# Substitutions in a minibinder against a CAP domain-containing protein

Our target is a CAP domain-containing protein from Actinomycetes.

Target sequence: MVCLINAERARHGLAPLTYNQNLTNAAFQHTDQAVRLKWWGPGKDSHTNPQTGSTPQSRIKAAGYCPNPRSWKVSEITYTGWGGSGTPRAAVNWWVNVSTWGHRQIVLDPSLKEIGRWALGGAADPAGANASGAGTYVVTFGSCQPA

Starting minibinder: MSSSEIIEEIEKELVKVFRKLLEEQKKIFDELSSKGLIDELEVALKATLDDGSIIEMYGEISKDPPVSNIAIIVGKGNAEKVVAIDIEVGYIKK

This is the structural model for those sequences.
């Protein structure tokens, strides 16, 4: 996933995002919970865990990213799909080429510096719980101005 | 309370608004898509704070997989209160 996102950024003349372990740990926690709890779906908020109340910001902060900042930016993009739509390539293609707003802006945001990601087999939507080729993907992004 | 903590508290309240907005828009999506009038519905909620900090939530509703959402949080260090809330809904026929 990181390679696919950085390849797309390179096609637009952007610097590659640097892998960050803290952003990745936040993505892991969310992806694991999403596949276990399966609360995603049309009209559902995939970013807020309904059991814990965790949000992208709270997970990234708890993972230790950018402690005590002067200013900062974080973002999170989510994807769950199955069959032909369950692959990492399908997720990146959706974010960059198919979605009309938001996801492409984040992937191609020149102000972001760092990336975390997690990929897990299985769907985060109960509609895909028994589907073949299911995958769930969380990508976290950051930039940090320390105090 | 720090600016980061203020942003977190505001985020928690905005999530409640965003969830309700998504739920209502899902009903509209089901109605219009069943009639072939739209293929996608997009919802955005953006809060701007007094120091220029931003909390933005974006959701996309369609019939088929994938399910995909986005969140953006920008912290500027001096946030105390929300000064604007913007809501956008897009109805898309492909």
């Amino acid at each position: 996933m990181v390679c696919l996102i950085n390849a797309e950024r390179a096609r637009h003349g952007l610097a590659p995002l640097t892998y960050n372990q803290n952003l990745t740990n936040a993505a892991f926690q969310h992806t694991d919970q999403a596949v276990r709890l399966k609360w995603w779906g049309p009209g559902k908020d995939s970013h807020t865990n309904p059991q814990t109340g965790s949000t992208p910001q709270s997970r990234i902060k708890a993972a230790g990213y950018c402690p005590n900042p002067r200013s900062w930016k974080v973002s999170e993009i989510t994807y769950t799909g199955w069959g032909g739509s369950g692959t990492p390539r399908a997720a990146v293609n959706w974010w960059v080429n198919v979605s009309t707003w938001g996801h492409r802006q984040i992937v191609l945001d020149p102000s972001l510096k760092e990336i975390g990601r997690w990929a897990l087999g299985g769907a985060a939507d109960p509609a895909g719980a028994n589907a073949s080729g299911a995958g769930t993907y969380v990508v976290t992004f950051g930039s940090c101005q320390p105090a | 309370m720090s600016s980061s903590e203020i942003i977190e508290e505001i985020e928690k309240e905005l999530v409640k608004v965003f969830r309700k907005l998504l739920e209502e828009q899902k009903k509209i999506f089901d109605e219009l898509s069943s009639k072939g009038l739209i293929d996608e519905l997009e919802v955005a909620l953006k809060a701007t704070l007094d120091d220029g900090s931003i909390i933005e939530m974006y959701g996309e509703i369609s019939k088929d997989p994938p399910v995909s959402n986005i969140a953006i949080i920008v912290g500027k260090g001096n946030a105390e209160k929300v000064v604007a809330i913007d809501i956008e809904v897009g109805y898309i026929k492909k």

Every structure and outcome here comes from computation, with nothing measured at the bench.

## E11D, E56A and I70V

We begin with three substitutions in the binder. E11, in helix 1, hydrogen-bonds to target T55 and Q57. E56, in strand 2, has no consistent contact, and I70, in strand 3, rests against target I77, G102, H103 and I106.

The predicted verdict is a severely impaired binder, so the starting design remains our reference, meaning the best design so far. D11 loses both hydrogen bonds, perhaps because aspartate is too short, and V70 packs only against target H103. We cannot divide the blame among the three.

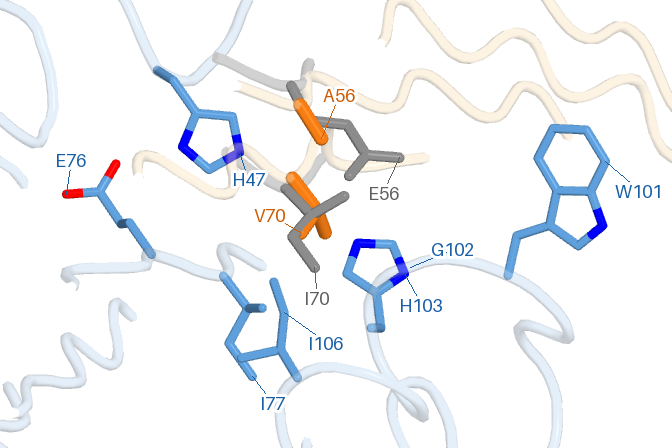
I70V and E56A near target W101, H103 and I106, with old side chains gray, new ones orange and target residues blue. Each close-up shows one of several predicted models, with close polar atoms joined by dashes; some don't hold up in repeat predictions, and the text doesn't count them.

## I70A

Now take the same isoleucine, with its contacts to target I77, G102, H103 and I106, and cut it back to alanine.

Carrying I70A, the modelled complex appears more stable, and this mutant becomes the reference. A70 gives up target I77 and I106, but its backbone adds a hydrogen bond to H103, and binder Y58 reaches target G102. A smaller side chain may let the strand settle closer.

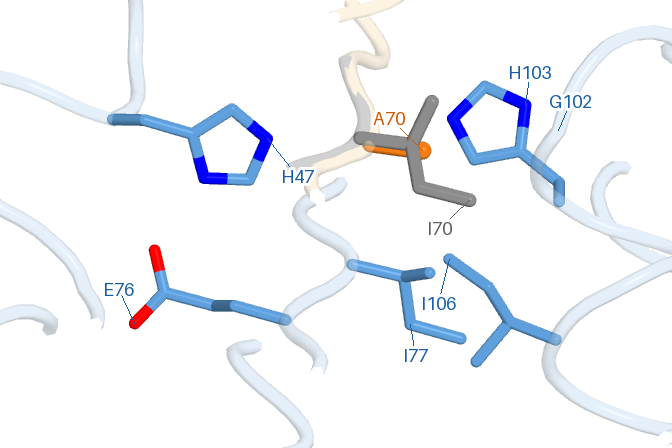
I70A beside target H47, I77, G102, H103 and I106.

## G75Q

Further along strand 3, binder G75 pairs backbone to backbone with target W72. What happens with a glutamine here?

Put simply, G75Q is predicted to make the binder stick far less tightly, and we keep the glycine. The mutant cannot be placed reliably on the target, so we have no contacts to read. Possibly this position leaves no room for a side chain.

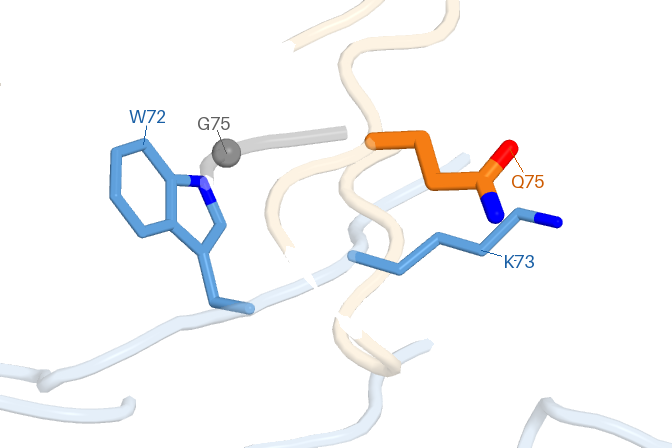
G75Q, overlaid on the reference pose, beside target W72 and K73.

## K76Y

Next door, in a loop, binder K76 only grazes target R70 and S71. We make it a tyrosine.

For predicted binding, K76Y has essentially no effect, and the reference stands. The ring does lie against target S71, but this peripheral contact seems to add little.

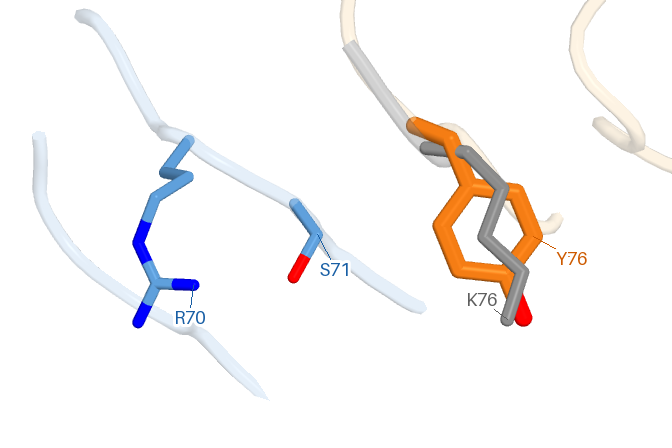
K76Y beside target R70 and S71.

## E8W, E11N and I73F

In helix 1, E8 touches target S58 and forms a salt bridge with K61, while binder E11 hydrogen-bonds to target T55 and Q57. In strand 3, I73 lies against target Q57 and V74.

Together, these substitutions yield a binder expected to grip less firmly than the reference, so we drop them. W8 and F73 both find surfaces to lean on, but the salt bridge is gone and N11 misses target T55. The aromatic packing may not repay those polar losses, though no substitution is tested alone.

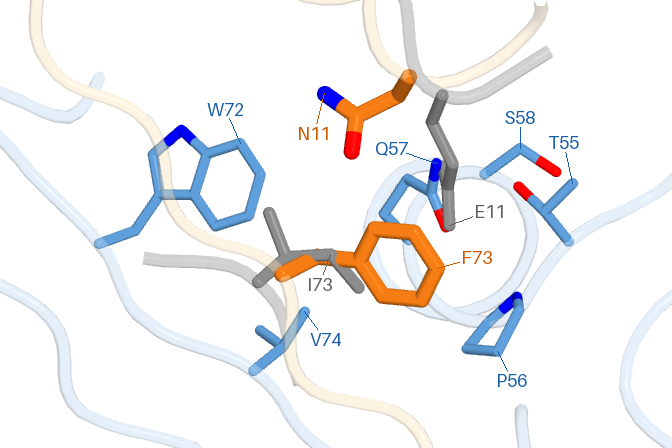
I73F and E11N near target T55, P56, Q57, W72 and V74.

## V15Y

Binder V15, also in helix 1, touches just target T48.

Swap in tyrosine and we end up with a stronger predicted binder, our new reference. Y15 spreads across target D45, H47, T48, T55 and P56, and binder S4 gains hydrogen bonds to target Q57, although E11 loses its own. The ring probably covers a patch that valine is too small to span.

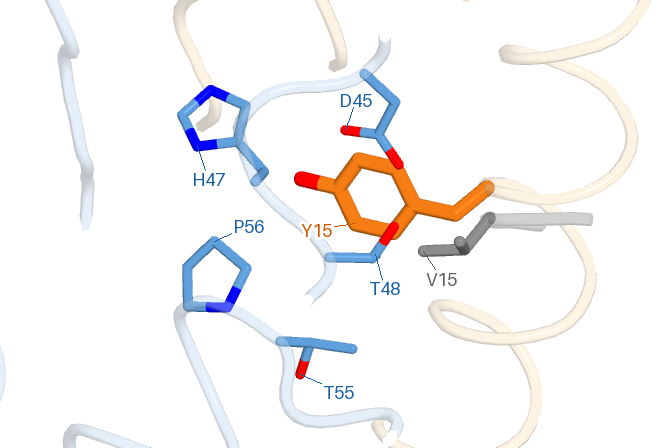
V15Y among target D45, H47, T48, T55 and P56.

## S4N, E11D and S68M

Here we change three hydrogen-bonding residues. In helix 1, S4 bonds to target Q57 and E11 to target T55. In strand 3, S68 bonds to target W95, H103 and the T78 backbone.

The computed verdict is a badly impaired binder, and the reference stays. N4 and D11 lose steady contact, M68 merely brushes the target, and binder Y58 and E60 lose hydrogen bonds too. Methionine has no hydroxyl to replace serine's, a plausible cause, but E11D also appears in our first mutant and remains a suspect.

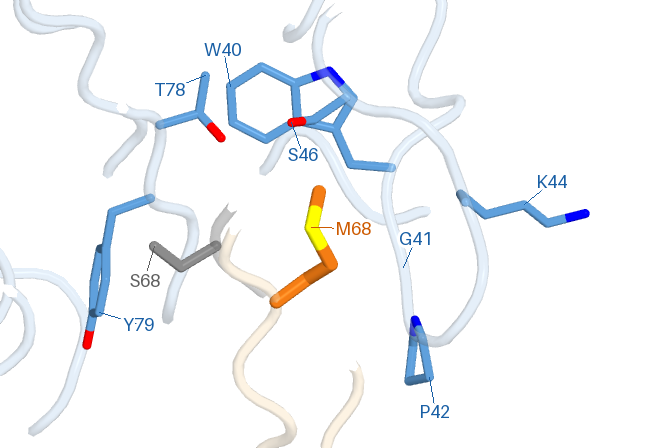
S68M near target W40, S46, T78 and Y79.

## E42R

Over in strand 1, E42 touches and hydrogen-bonds to target W101. Let's reverse its charge.

With E42R, the modelled complex appears about as stable as the reference, which we keep. R42 still lies against target W101 without the hydrogen bond, while the backbones of binder V43 and G59 now bond to that tryptophan. Strand 3 loses some contact with target S46 and H47, so gains and losses may cancel.

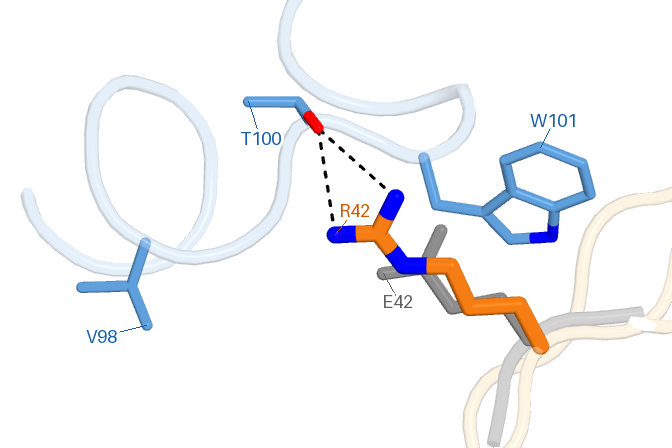
E42R beside target V98, T100 and W101.

## A70L

Back in strand 3, A70 sits against target G102 and H103. We enlarge it to leucine.

In short, A70L is predicted to make the binder stick less tightly, so alanine stays. L70 reaches target I77 and I106, as isoleucine does, but binder Y58 loses target G102 and Q105. Bulk here seems to gain local contacts at a neighbor's expense.

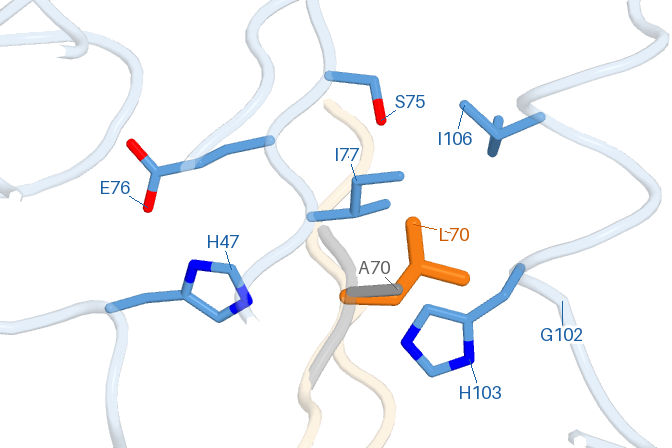
A70L beside target I77, G102, H103 and I106.

## E42R, A44L and E88L

All three of these binder residues touch target W101: E42 and A44 from strand 1, and E88 from strand 4. E42 also hydrogen-bonds to it.

For predicted binding, the combination is favorable, and we carry all three into the reference. Each new side chain meets target W101, and R42 hydrogen-bonds to the backbone of target S99. More hydrophobic surroundings plausibly suit the tryptophan. Since E42R alone changes little, the gain probably needs one or both leucines, but we cannot say which.

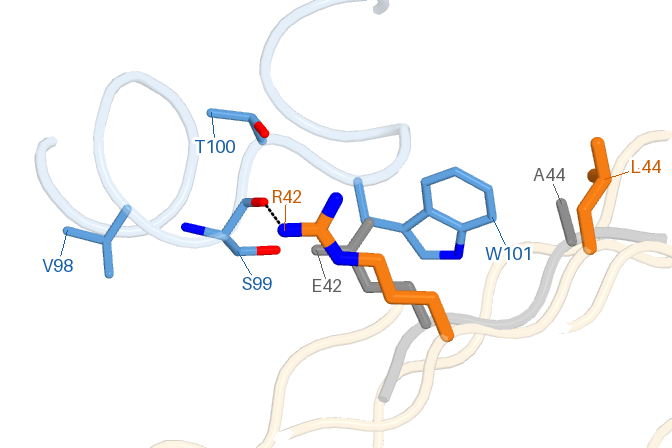
E42R and A44L near target S99, T100 and W101.

## E5W

Near the start of helix 1, E5 makes only glancing contact with target K61. We try tryptophan.

E5W yields a binder computed to grip less firmly than the reference, and we leave it behind. W5 touches plenty: target Q57, K61, C66, P69 and W72. However, binder S4 loses target Q57 and binder I7 loses target W72, suggesting that the large ring shifts the helix out of a better arrangement.

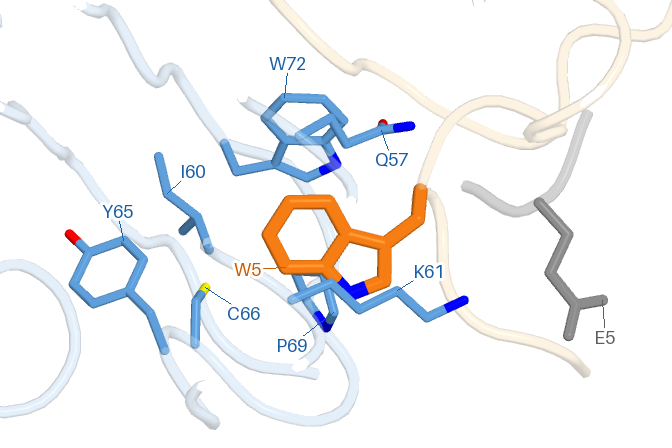
E5W near target Q57, K61, P69 and W72, with the old binder overlaid on the new pose.

## I72V

In strand 3, I72 leans on target I106. Valine would shorten it by one carbon.

Make that swap and the mutant is predicted to bind much like the reference, so we retain I72. V72 still reaches target I106, which apparently suffices, even though binder Y58, A70 and L88 lose some contact.

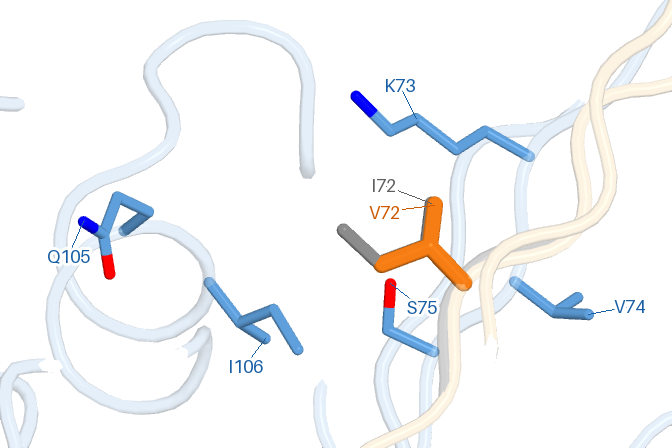
I72V near target S75, Q105 and I106.

## G75R

We return to binder G75 and its backbone hydrogen bond with target W72, this time with arginine.

The predicted verdict is a greatly impaired binder, and the reference holds. R75 hardly meets target W72, the backbone bond is gone, and binder S4 and I7 lose their partners. With glutamine also costly, we can infer that this spot needs glycine's small size or backbone freedom.

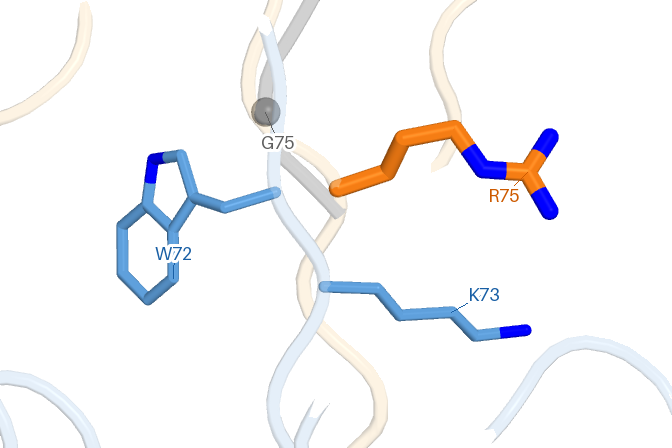
G75R beside target W72 and K73.

## A71Y, I72F and G75L

Now we enlarge three residues of strand 3. A71 touches target H47 and pairs with the E76 backbone, I72 contacts target I106, and G75 pairs with target W72.

Carrying these substitutions, the modelled complex appears far less stable than the reference, so none is kept. Both backbone pairings disappear. Y71 now reaches target G102 and I106, F72 moves to target P56, and L75 meets target K73. That exchange of partners suggests a displaced strand, though losing the glycine might be enough to explain the outcome.

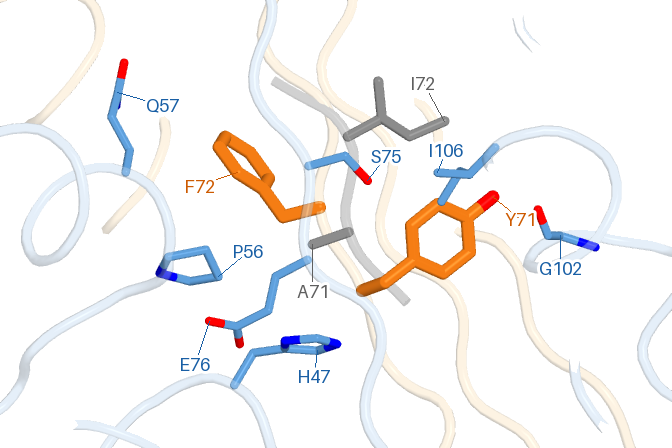
A71Y and I72F near target H47, P56, E76 and I106.

## L88F

In strand 4, L88 rests on target W101. Suppose we offer that tryptophan an aromatic partner.

Put simply, L88F is expected to leave the binder sticking about as before, and leucine stays. F88 makes no lasting contact with the target, which suggests that direct packing from this position is dispensable.

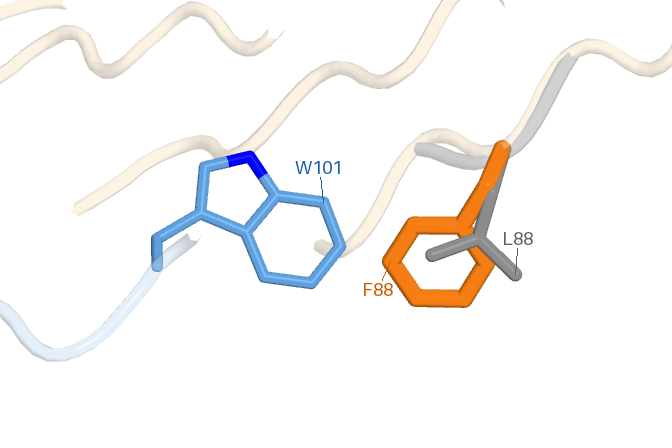
L88F with target W101.

## R19K

In helix 1, R19 forms a salt bridge with target D45 and hydrogen-bonds to T48. We exchange one positive side chain for another.

R19K has no appreciable effect on predicted binding, so the reference is unchanged. K19 touches both target residues and keeps the hydrogen bond. The salt bridge is lost, so it is probably not essential.

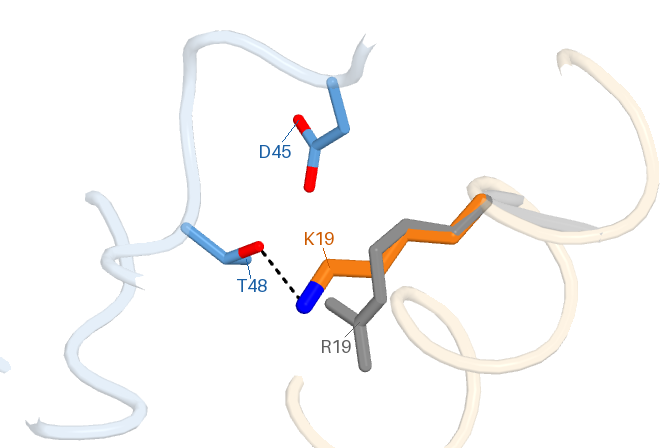
R19K beside target D45 and T48.

## P65Y, N69K and V74F

Binder P65, in a loop, touches target W82. In strand 3, the N69 side chain hydrogen-bonds to target S46 and the K44 backbone, while V74 lies against target K73.

These substitutions yield a binder predicted to hold on less firmly, and we stay with the reference. Y65 and F74 keep their predecessors' partners. K69 remains paired with target T78 but trades asparagine's side-chain bonds for one to the backbone of target P42. Lysine may fit that loop poorly, although the other substitutions could contribute.

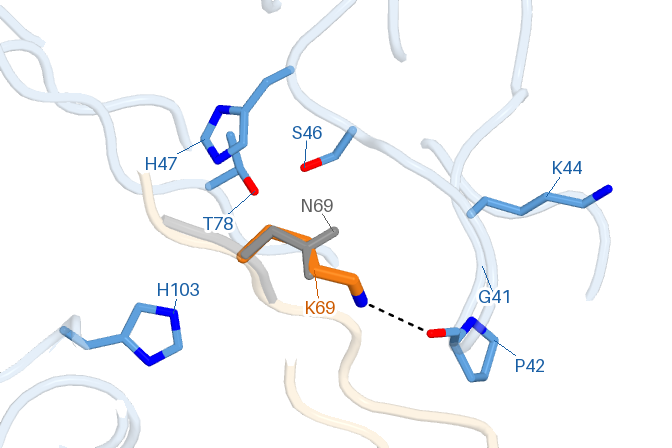
N69K near target P42, K44, S46, H47 and T78.

## L88P

Consider binder L88 again, lying against target W101, and replace it with proline.

Swap that in and we get a far weaker predicted binder, which we set aside. No trustworthy placement emerges, so contacts cannot explain the result. Because phenylalanine gives up the same contact harmlessly, the likely problem is the binder's fold: proline lacks a backbone NH and often disrupts strands.

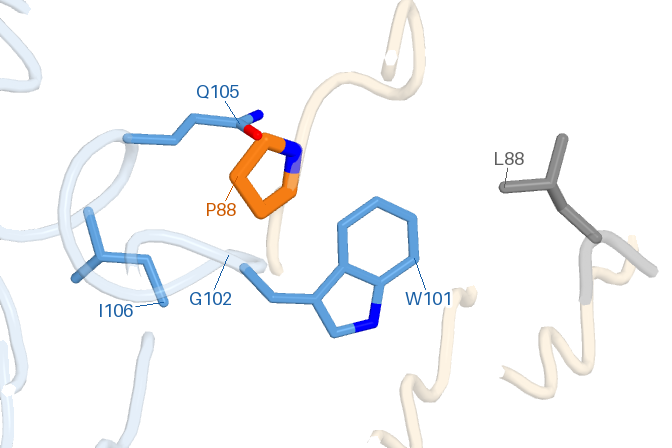
L88P, overlaid on the reference pose, near target W101, G102, Q105 and I106.

## What this target wants from a binder

The top-ranked design carries V15Y, E42R, A44L, I70A and E88L, and its predicted binding is far better than the starting design's.

Final sequence: MSSSEIIEEIEKELYKVFRKLLEEQKKIFDELSSKGLIDELRVLLKATLDDGSIIEMYGEISKDPPVSNAAIIVGKGNAEKVVAIDILVGYIKK

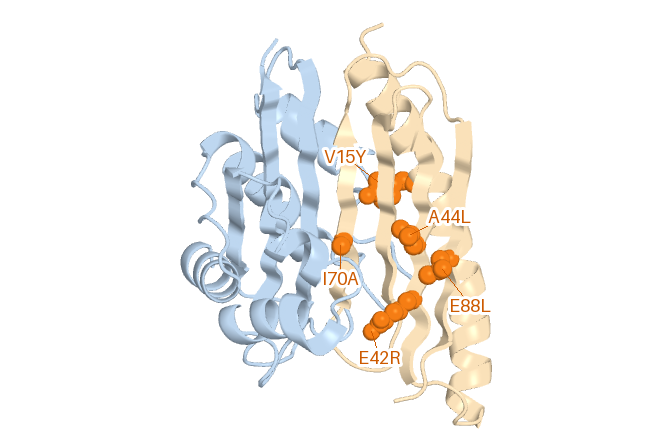
The whole final complex, with the target pale blue, the binder pale orange and side chains that differ from the start as orange spheres.

So what do the predictions favor? At the center is binder strand 3, whose residues 67, 69, 71, 73 and 75 pair with the backbone of target T80, T78, E76, V74 and W72. They favor glycine at 75 and a small alanine at 70, while 72 accepts isoleucine or valine. The short, polar S68 and N69 look worth keeping, although that evidence comes from combined substitutions.

In helix 1, they favor tyrosine at 15 to cover the patch around target H47 and T48, and accept arginine or lysine at 19. With less certainty, they favor glutamates at 8 and 11, facing target K61 and T55. Around target W101, they favor binder R42, L44 and L88 as a group.

They argue against proline at 88, tryptophan at 5 and extra bulk at 70 or 75. A larger side chain can touch more of this target and still lower predicted binding, so add bulk only where the paired strand and its neighbors can stay in place.